An antibody against this site on the DUF2187 domain-containing protein from Lactobacillaceae had to complement a strongly acidic surface while also accommodating nearby lysines and exposed backbone groups.

Target sequence: MKIANIKVGDKLQGHADEDMEHPFVGTVEKIYTNSVLIDITDYDQRDADNVTELNHKIVVAAKSLKKVAAK

Starting antibody Fv: VH: QVQLQQSGPRLVRPSQTLSLTCAISGDSISNIHATWSWIRQSPSRGLEWLGRTYLRSSGGNKYAVSVESRITVNPDTSRNQFTLQLNSVTPEDTALYYCARKERTHESDELKFYWGQGTLVTVSS VL: QSALTQPASVSGSPGQSITISCTGTSSDDDDGNLFHWYQQHPDKAPKVLLYEDDVRPSGVSSRFSGSKSGNTASLTISGLQAEDQADYHCQSRTDSGIYVFGGGTKLTVL

The predicted pose of the binder on its target:
Amino acid sequence: MKIANIKVGDKLQGHADEDMEHPFVGTVEKIYTNSVLIDITDYDQRDADNVTELNHKIVVAAKSLKKVAAK
Amino acid sequence: QVQLQQSGPRLVRPSQTLSLTCAISGDSISNIHATWSWIRQSPSRGLEWLGRTYLRSSGGNKYAVSVESRITVNPDTSRNQFTLQLNSVTPEDTALYYCARKERTHESDELKFYWGQGTLVTVSS
Amino acid sequence: QSALTQPASVSGSPGQSITISCTGTSSDDDDGNLFHWYQQHPDKAPKVLLYEDDVRPSGVSSRFSGSKSGNTASLTISGLQAEDQADYHCQSRTDSGIYVFGGGTKLTVL
């Protein structure tokens, strides 16, 4: 996504190069120039220990974020 | 200031194991925001990413397909360093080997990259 | 045989602008793989110029800029200077989470 289209409180799906093996969903907590701090809410159980070690927080490039699929 | 200091042999015989060490100063190998990598460079192949490690519970090691059957990257927390081991080397493994660090924290938008000085390793009889 | 295709060489005169291309084979460019660019002078380690397609780290001149369209990333150098003569490498991540480099581009400044 473009950074200009992201707001604090948005629920987005992201991927990370090395911190998380699987896609995750979280809420935007803080917006930087090119990235956002995500509070991780939904994740694959195989990443559960990593999520705990990250204290449920991860910085994600805006380009690696997308809208959650509608249901 | 983060620095990466490489050490290891410059000549290795075919079929032996190449072992290189990357010592870290100004940061800890246990930094959860850092990824530790090995990269090599040769005239015939250019730059080639070999693999990375980090000290977290899962997904810690990934390796390039071209070397995945022969490579191991090992962190060593007691010495604050990480190593490359490449088994069964051939002359095609002759290259300038670099270690590298990539980091992004919760406090910074900047993705930081650090490279060691390089170690030229020749594989020949 | 790198997974990313770069021209082998590019040349330009001082003051000109040049662009170096890097084409991947990834099919997913919706929030997909990001490209990094490195400059390497002779006998030196590579130095990051741009990361995540177009982001300049602190200390890198604004003469260096990046863009991406589809599977092709581009590095543009404006106002060429003699010091820009170097090798330039692109890097991307595959969908499997491993990294690949382009074959490198030698830039010659007249």
């Amino acid at each position: 996504m473009k950074i200009a289209n992201i707001k604090v409180g948005d629920k987005l799906q992201g991927h990370a190069d090395e911190d998380m093996e699987h896609p995750f969903v979280g809420t935007v907590e803080k917006i930087y120039t090119n990235s956002v701090l995500i509070d991780i809410t939904d994740y694959d159980q195989r990443d559960a220990d990593n999520v705990t070690e990250l204290n449920h927080k991860i910085v994600v490039a805006a380009k690696s974020l997308k809208k959650v699929a509608a249901k | 200031q983060v620095q990466l200091q490489q050490s290891g042999p410059r000549l290795v015989r075919p079929s032996q194991t190449l072992s290189l060490t990357c010592a870290i100063s100004g940061d800890s190998i246990s930094n959860i925001h850092a990824t530790w990598s090995w990269i090599r460079q040769s005239p015939s192949r250019g730059l080639e990413w070999l693999g990375r490690t980090y000290l977290r519970s899962s997904g810690g090691n990934k390796y390039a397909v071209s070397v995945e059957s022969r490579i191991t990257v090992n962190p060593d927390t007691s010495r604050n360093q990480f190593t490359l081991q490449l088994n069964s080397v051939t002359p095609e493994d002759t290259a300038l080997y670099y270690c590298a660090r990539k980091e992004r924290t919760h406090e910074s938008d900047e993705l930081k990259f650090y490279w060691g000085q390089g170690t030229l390793v020749t594989v020949s009889s | 045989q790198s997974a990313l295709t770069q021209p082998a060489s590019v040349s330009g005169s001082p003051g000109q602008s040049i662009t170096i291309s890097c084409t991947g084979t990834s099919s997913d460019d919706d929030d997909g793989n990001l490209f990094h660019w490195y400059q390497q002078h002779p006998d030196k380690a590579p130095k990051v110029l741009l990361y995540e397609d177009d982001v300049r780290p602190s200390g890198v001149s604004s003469r260096f800029s990046g863009s991406k369209s589809g599977n092709t990333a581009s590095l543009t150098i404006s106002g060429l200077q003699a010091e820009d003569q170097a090798d330039y490498h692109c890097q991307s991540r595959t969908d499997s989470g491993i990294y690949v480099f382009g074959g490198g581009t030698k830039l010659t400044v007249l």

All structures and outcomes here came from a structural model and remain plausible but untested predictions. Numbering is sequential along each chain.

Initially, heavy-chain Arg52, Arg56, Lys62 and Lys102 paired with the target's acidic loop at Glu18, Asp19 and Glu21. CDR-H3 reached target Tyr32 through Ser35, while light-chain CDR-L2 met target Lys63.

The first mutant, heavy-chain Y54R with light-chain V55E, ranked lower than the start. In CDR-H2, Arg54 kept tyrosine's hydrogen bond to the target's Glu18 backbone and added a salt bridge to Glu21, while light-chain Glu55 paired with target Lys63. These apparently suitable contacts did not explain the decline.

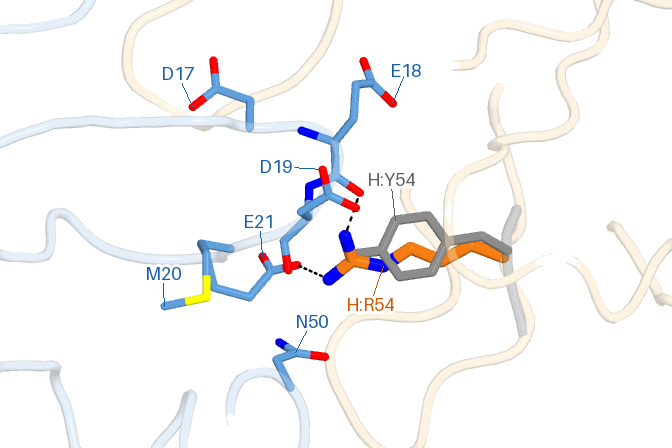
Heavy-chain Y54R near target Glu18, Asp19 and Glu21, with the old side chain gray, the new one orange and target residues blue. The close-ups each come from a single predicted structure, whose polar contacts are dashed; the description keeps to bonds found in a majority of the models.

Heavy-chain I32D, T35R and K102Y with light-chain L34D scored far below the start, and the model could not place the antibody reliably. Removing heavy-chain Lys102's salt bridge to target Glu18, while enlarging the threonine resting against that same acid, may have disrupted its fit.

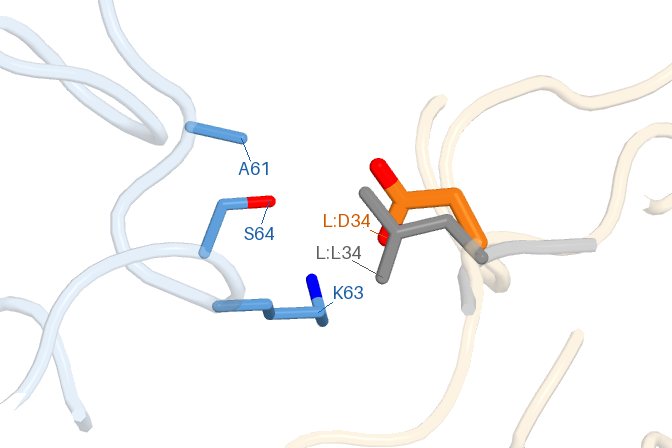
Light-chain L34D, laid onto the earlier pose, near target Ala61, Lys63 and Ser64.

The calculation disfavored heavy-chain R56G, S57R and S58T with light-chain R93I. Salt bridges from heavy-chain Arg56 and Arg52 to target Asp19 and Glu21 disappeared, and isoleucine in CDR-L3 could not reproduce arginine's hydrogen bond to the target's Asp17 backbone. The acidic loop was probably left short of partners.

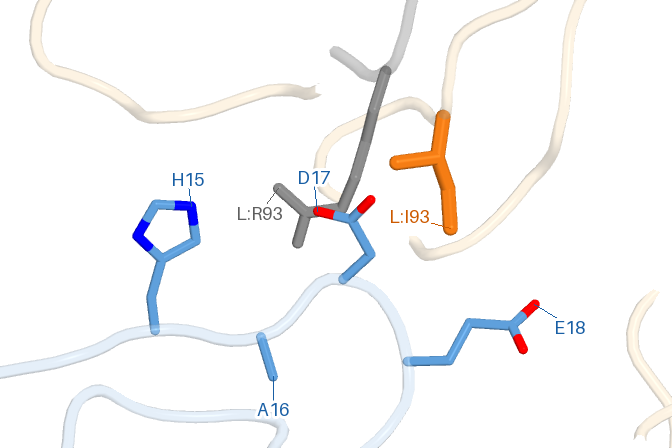
Light-chain R93I beside target Asp17 and Glu18.

Heavy-chain R56G with D109E ranked far lower than the start and gave no dependable binding arrangement. Glycine removed the charge facing target Asp19, while glutamate lengthened a CDR-H3 side chain that had hydrogen-bonded to target Asn34 and Ser35. Either swap could have been responsible.

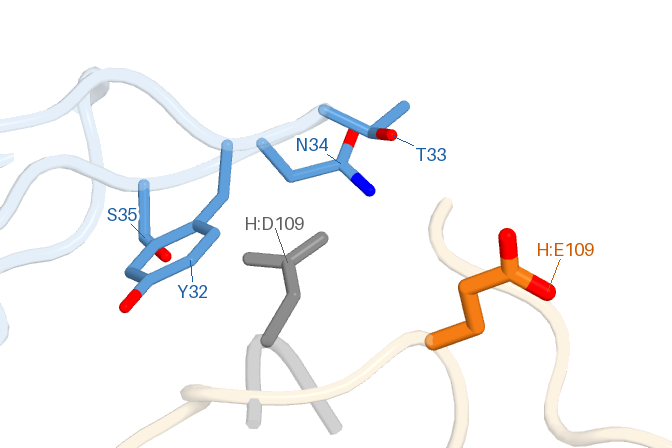
Heavy-chain D109E, laid onto the earlier pose, near target Tyr32, Asn34 and Ser35.

Heavy-chain Y54N and R56K with light-chain D54E and V55I were expected to hurt. The conservative swaps preserved their contacts with target Asp19, Lys63 and Asn34, but the shorter heavy-chain Asn54 scarcely reached target Glu18. Heavy-chain Asp109 also lost its bonds to the target backbone, suggesting a poorer fit in both regions.

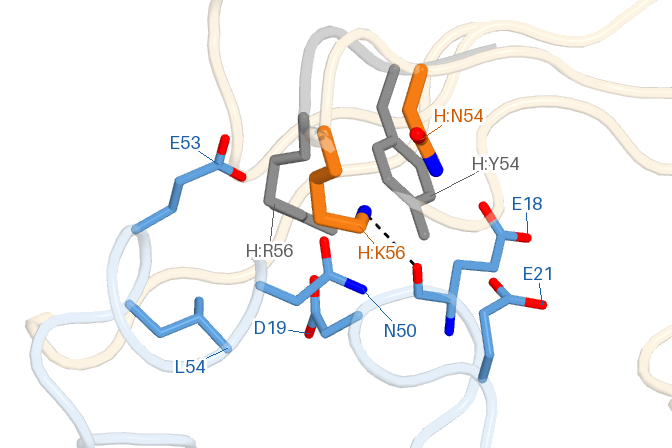
Heavy-chain R56K and Y54N near target Glu18, Asp19 and Asn50.

Heavy-chain Y54R with light-chain G32D scored above the start and became the working design. Arg54 again held the target's Glu18 backbone and paired with Glu21, a charge match unavailable to tyrosine. Asp32, in CDR-L1, only grazed target His15, Lys63 and Ser64. Since Y54R also appeared in the first mutant, its companion evidently mattered: V55E may have hurt, G32D may have helped, or both.

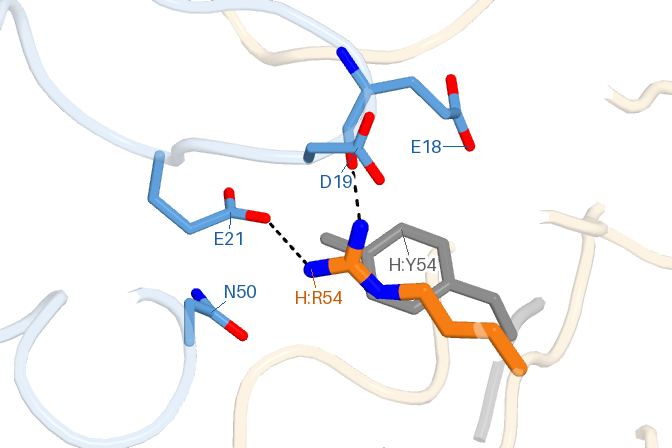
Heavy-chain Y54R with target Glu18, Asp19, Glu21 and Asn50.

A mutant carrying heavy-chain R56K, S57R and D109P with light-chain R93V ranked about level with the working design and was not kept. Proline gave up the hydrogen bonds to target Asn34 and Ser35, while lysine and valine made little contact with the acidic loop. A new salt bridge from heavy-chain Arg57 to target Asp49 may have offset some of these losses.

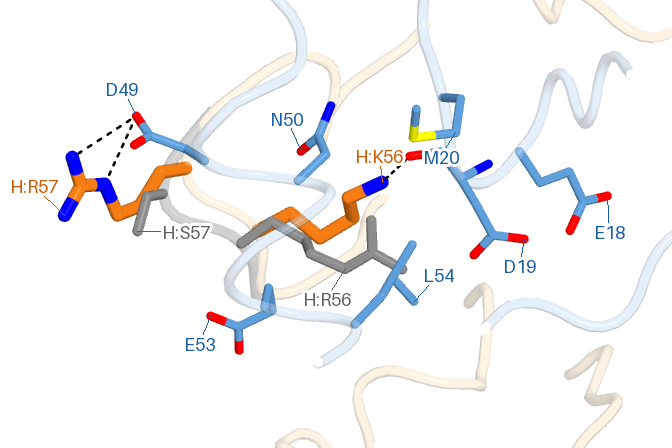
Heavy-chain R56K and S57R near target Asp19, Asp49 and Glu53.

Heavy-chain I32L, G59R and S108F with light-chain D53Y were strongly disfavored. The new arginine reached target Glu21 and Arg46, and the tyrosine lay against Lys63. However, heavy-chain Ser57 lost its hydrogen bonds to target Glu53, and heavy-chain His106 left target Leu37. The added bulk may have disturbed the surrounding fit.

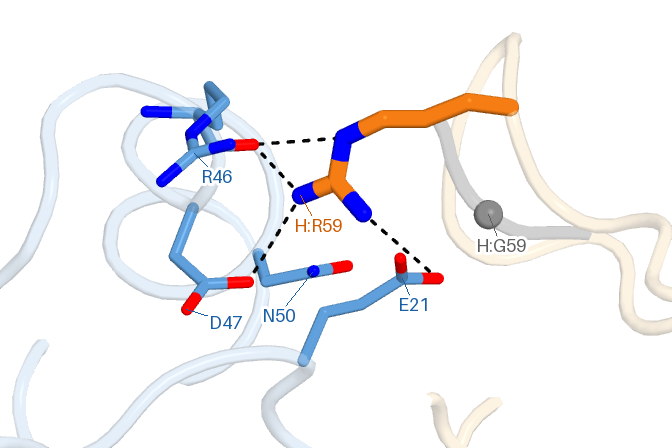
Heavy-chain G59R near target Glu21 and Arg46.

Heavy-chain S58T and S108T with light-chain L34I and Y99H scored far below the working design. Light-chain Ile34 lost leucine's contact with target Lys63, and light-chain His99 kept a hydrogen bond to target Glu18 without tyrosine's close packing. Heavy-chain His106 also lost contacts, so shape seemed to matter even where the chemistry changed little.

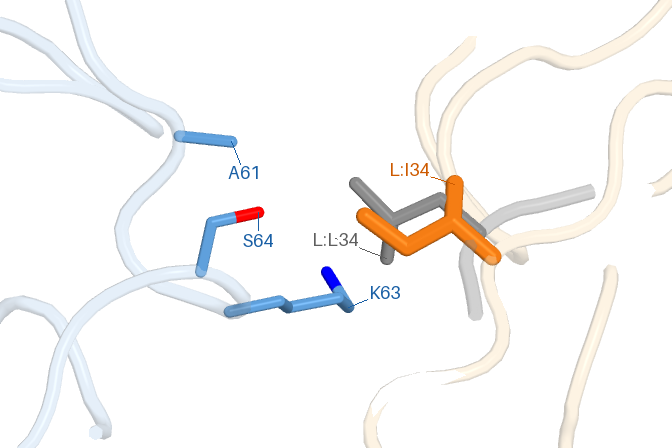
Light-chain L34I beside target Lys63 and Ser64.

Pairing heavy-chain D109N with light-chain D54W was expected to hurt greatly, and no trustworthy complex emerged. Both swaps removed a carboxylate, the first accepting hydrogen bonds from target Asn34 and Ser35, the second paired with Lys63. Because an earlier mutant had tolerated losing Asp109, the bulky tryptophan was also a serious suspect.

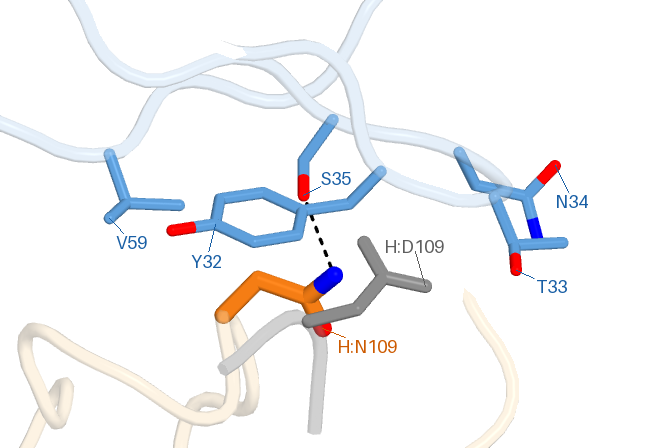
Heavy-chain D109N near target Tyr32, Asn34 and Ser35.

Heavy-chain R56G with S58T ranked far lower. Thr58 gained a hydrogen bond to target Asn50, but glycine surrendered arginine's salt bridge to Asp19 and its contact with Glu53 and Leu54. Heavy-chain Arg54 also lost its pairing with target Glu21. Removing the long, positive side chain was the likelier cause.

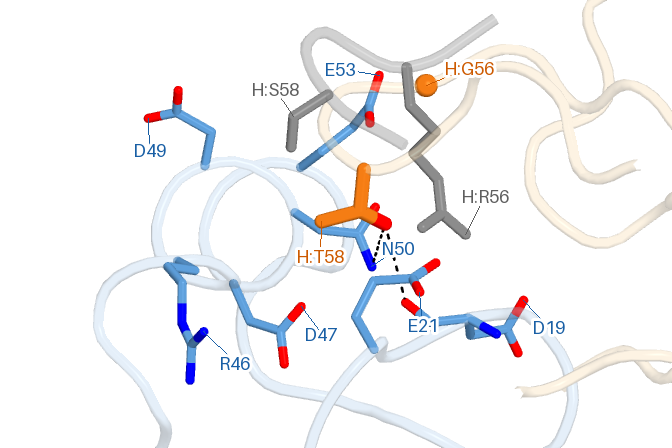
Heavy-chain S58T and R56G near target Asp19, Asn50 and Glu53.

The heavy-chain G59A and T105I mutant scored below the working design. Alanine touched target Glu21, but isoleucine found no lasting partner, and neighboring His106 lost contact with target Leu37 and Lys57. A shift in CDR-H3 may have accounted for the decline.

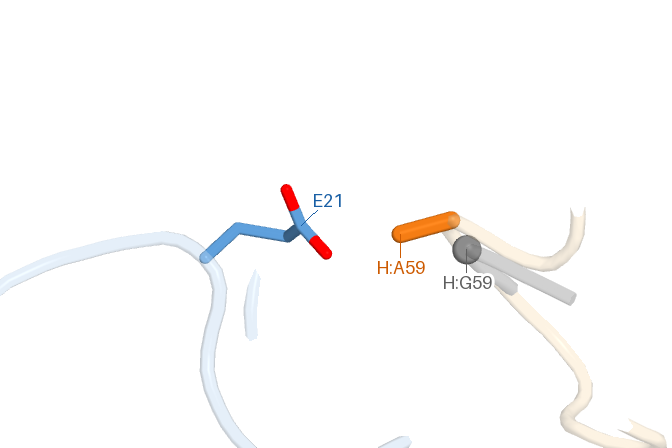
Heavy-chain G59A beside target Glu21.

Heavy-chain S57R, S58T and H106Q with light-chain T94L were favored by the calculation, and all entered the working design. Arg57 kept serine's backbone hydrogen bond to target Glu53 and added a salt bridge to it. Gln106 gave up histidine's contact with target Leu37 but bonded to the backbone of Leu54 as well as Lys57. Heavy-chain Thr58 stayed peripheral, and light-chain Leu94 made no persistent contact. The new polar interactions were thus the likeliest explanation, although no swap was tested alone.

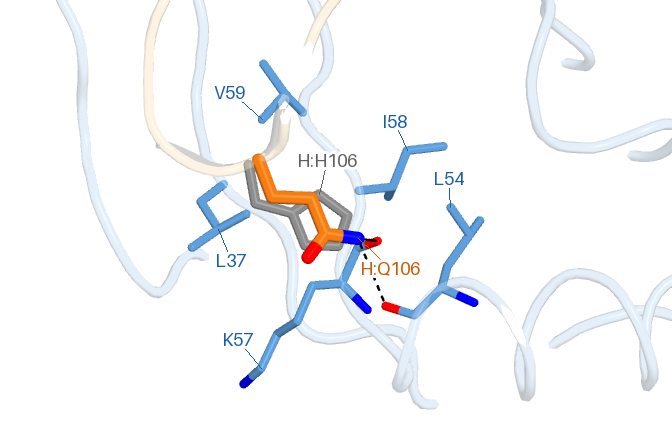
Heavy-chain H106Q near target Leu37, Leu54 and Lys57.

Heavy-chain Q106L with light-chain D32Y scored about the same as this working design and was set aside. Leucine traded glutamine's side-chain hydrogen bonds for packing against target Leu37 and Ile58, while tyrosine lay against His15 and Ser64. Nonpolar contact may have made up for the lost bonds.

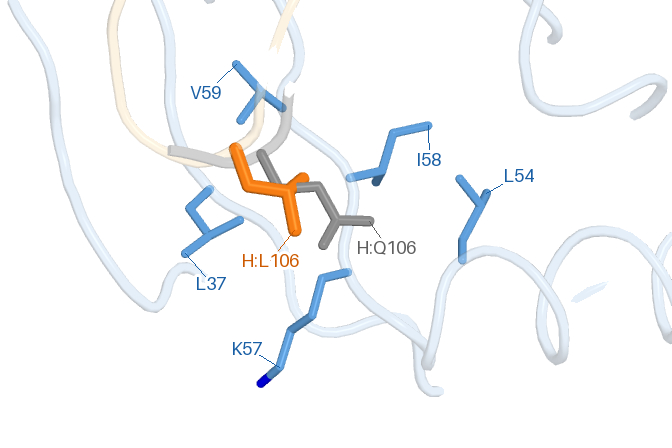
Heavy-chain Q106L near target Leu37, Lys57 and Ile58.

Heavy-chain G59D with light-chain D32E ranked lower. Light-chain Glu32 preserved the contacts with target His15, but heavy-chain Asp59 placed a negative charge beside target Glu21, making repulsion a plausible cause.

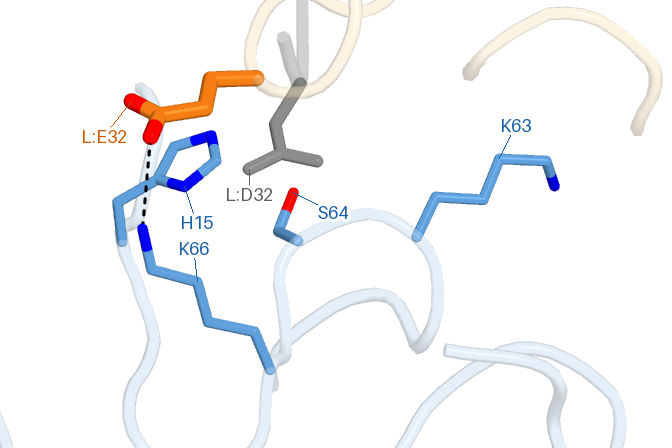
Light-chain D32E near target His15, Lys63 and Ser64.

The calculation strongly disfavored heavy-chain T35L, R57A and D109E with light-chain L34V. Leucine still touched target Glu18, and glutamate bonded to Thr33 through Ser35. However, alanine lost the Glu53 salt bridge, valine fell short of Lys63, and heavy-chain Lys62 no longer paired with target Glu21. Together, these losses probably outweighed the gains.

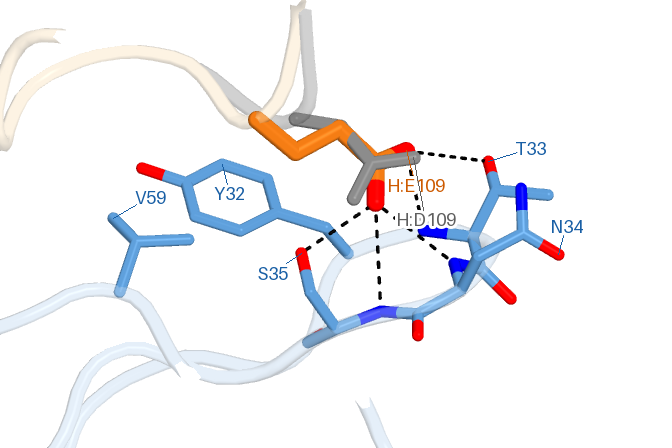
Heavy-chain D109E beside target Thr33, Asn34 and Ser35.

The best design carried heavy-chain Y54R, S57R, S58T and H106Q with light-chain G32D and T94L. It ranked far higher than the start, with moderate confidence in its predicted interface.

Final sequence: VH: QVQLQQSGPRLVRPSQTLSLTCAISGDSISNIHATWSWIRQSPSRGLEWLGRTRLRRTGGNKYAVSVESRITVNPDTSRNQFTLQLNSVTPEDTALYYCARKERTQESDELKFYWGQGTLVTVSS VL: QSALTQPASVSGSPGQSITISCTGTSSDDDDDNLFHWYQQHPDKAPKVLLYEDDVRPSGVSSRFSGSKSGNTASLTISGLQAEDQADYHCQSRLDSGIYVFGGGTKLTVL

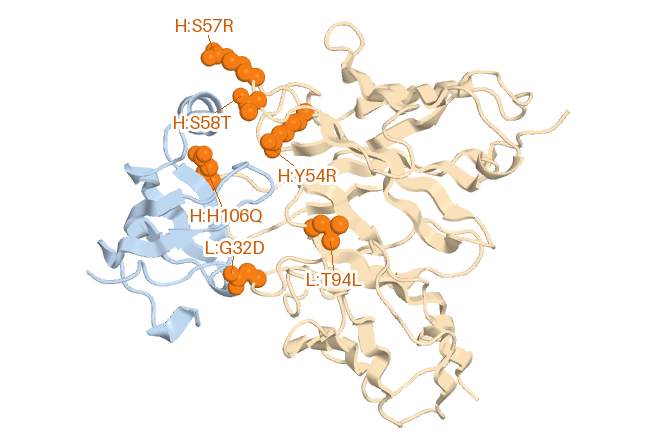
The whole final complex, with the target pale blue, the antibody pale orange and side chains differing from the start as orange spheres.

Overall, the predictions favored positive side chains facing the target's acids: heavy-chain Arg52 and Lys102 at Glu18, Arg54, Arg56 and Lys62 around Asp19 and Glu21, and Arg57 at Glu53. Light-chain Arg93 and Tyr99 supplied further hydrogen bonds to the acidic loop, while light-chain Leu34 and Asp54 gave target Lys63 a nonpolar surface and a countercharge. Heavy-chain position 106 accommodated either a hydrogen-bonding glutamine or a nonpolar leucine. Heavy-chain Asp109 suited target Asn34 and Ser35, although proline was tolerated in one combination.

The cautions were less certain because swaps always came in groups. The predictions argued against reducing heavy-chain Arg56 to glycine, enlarging heavy-chain Thr35, Gly59 or Ser108, exchanging heavy-chain Asp109 for glutamate or asparagine, replacing light-chain Leu34, and placing an acid beside target Glu21.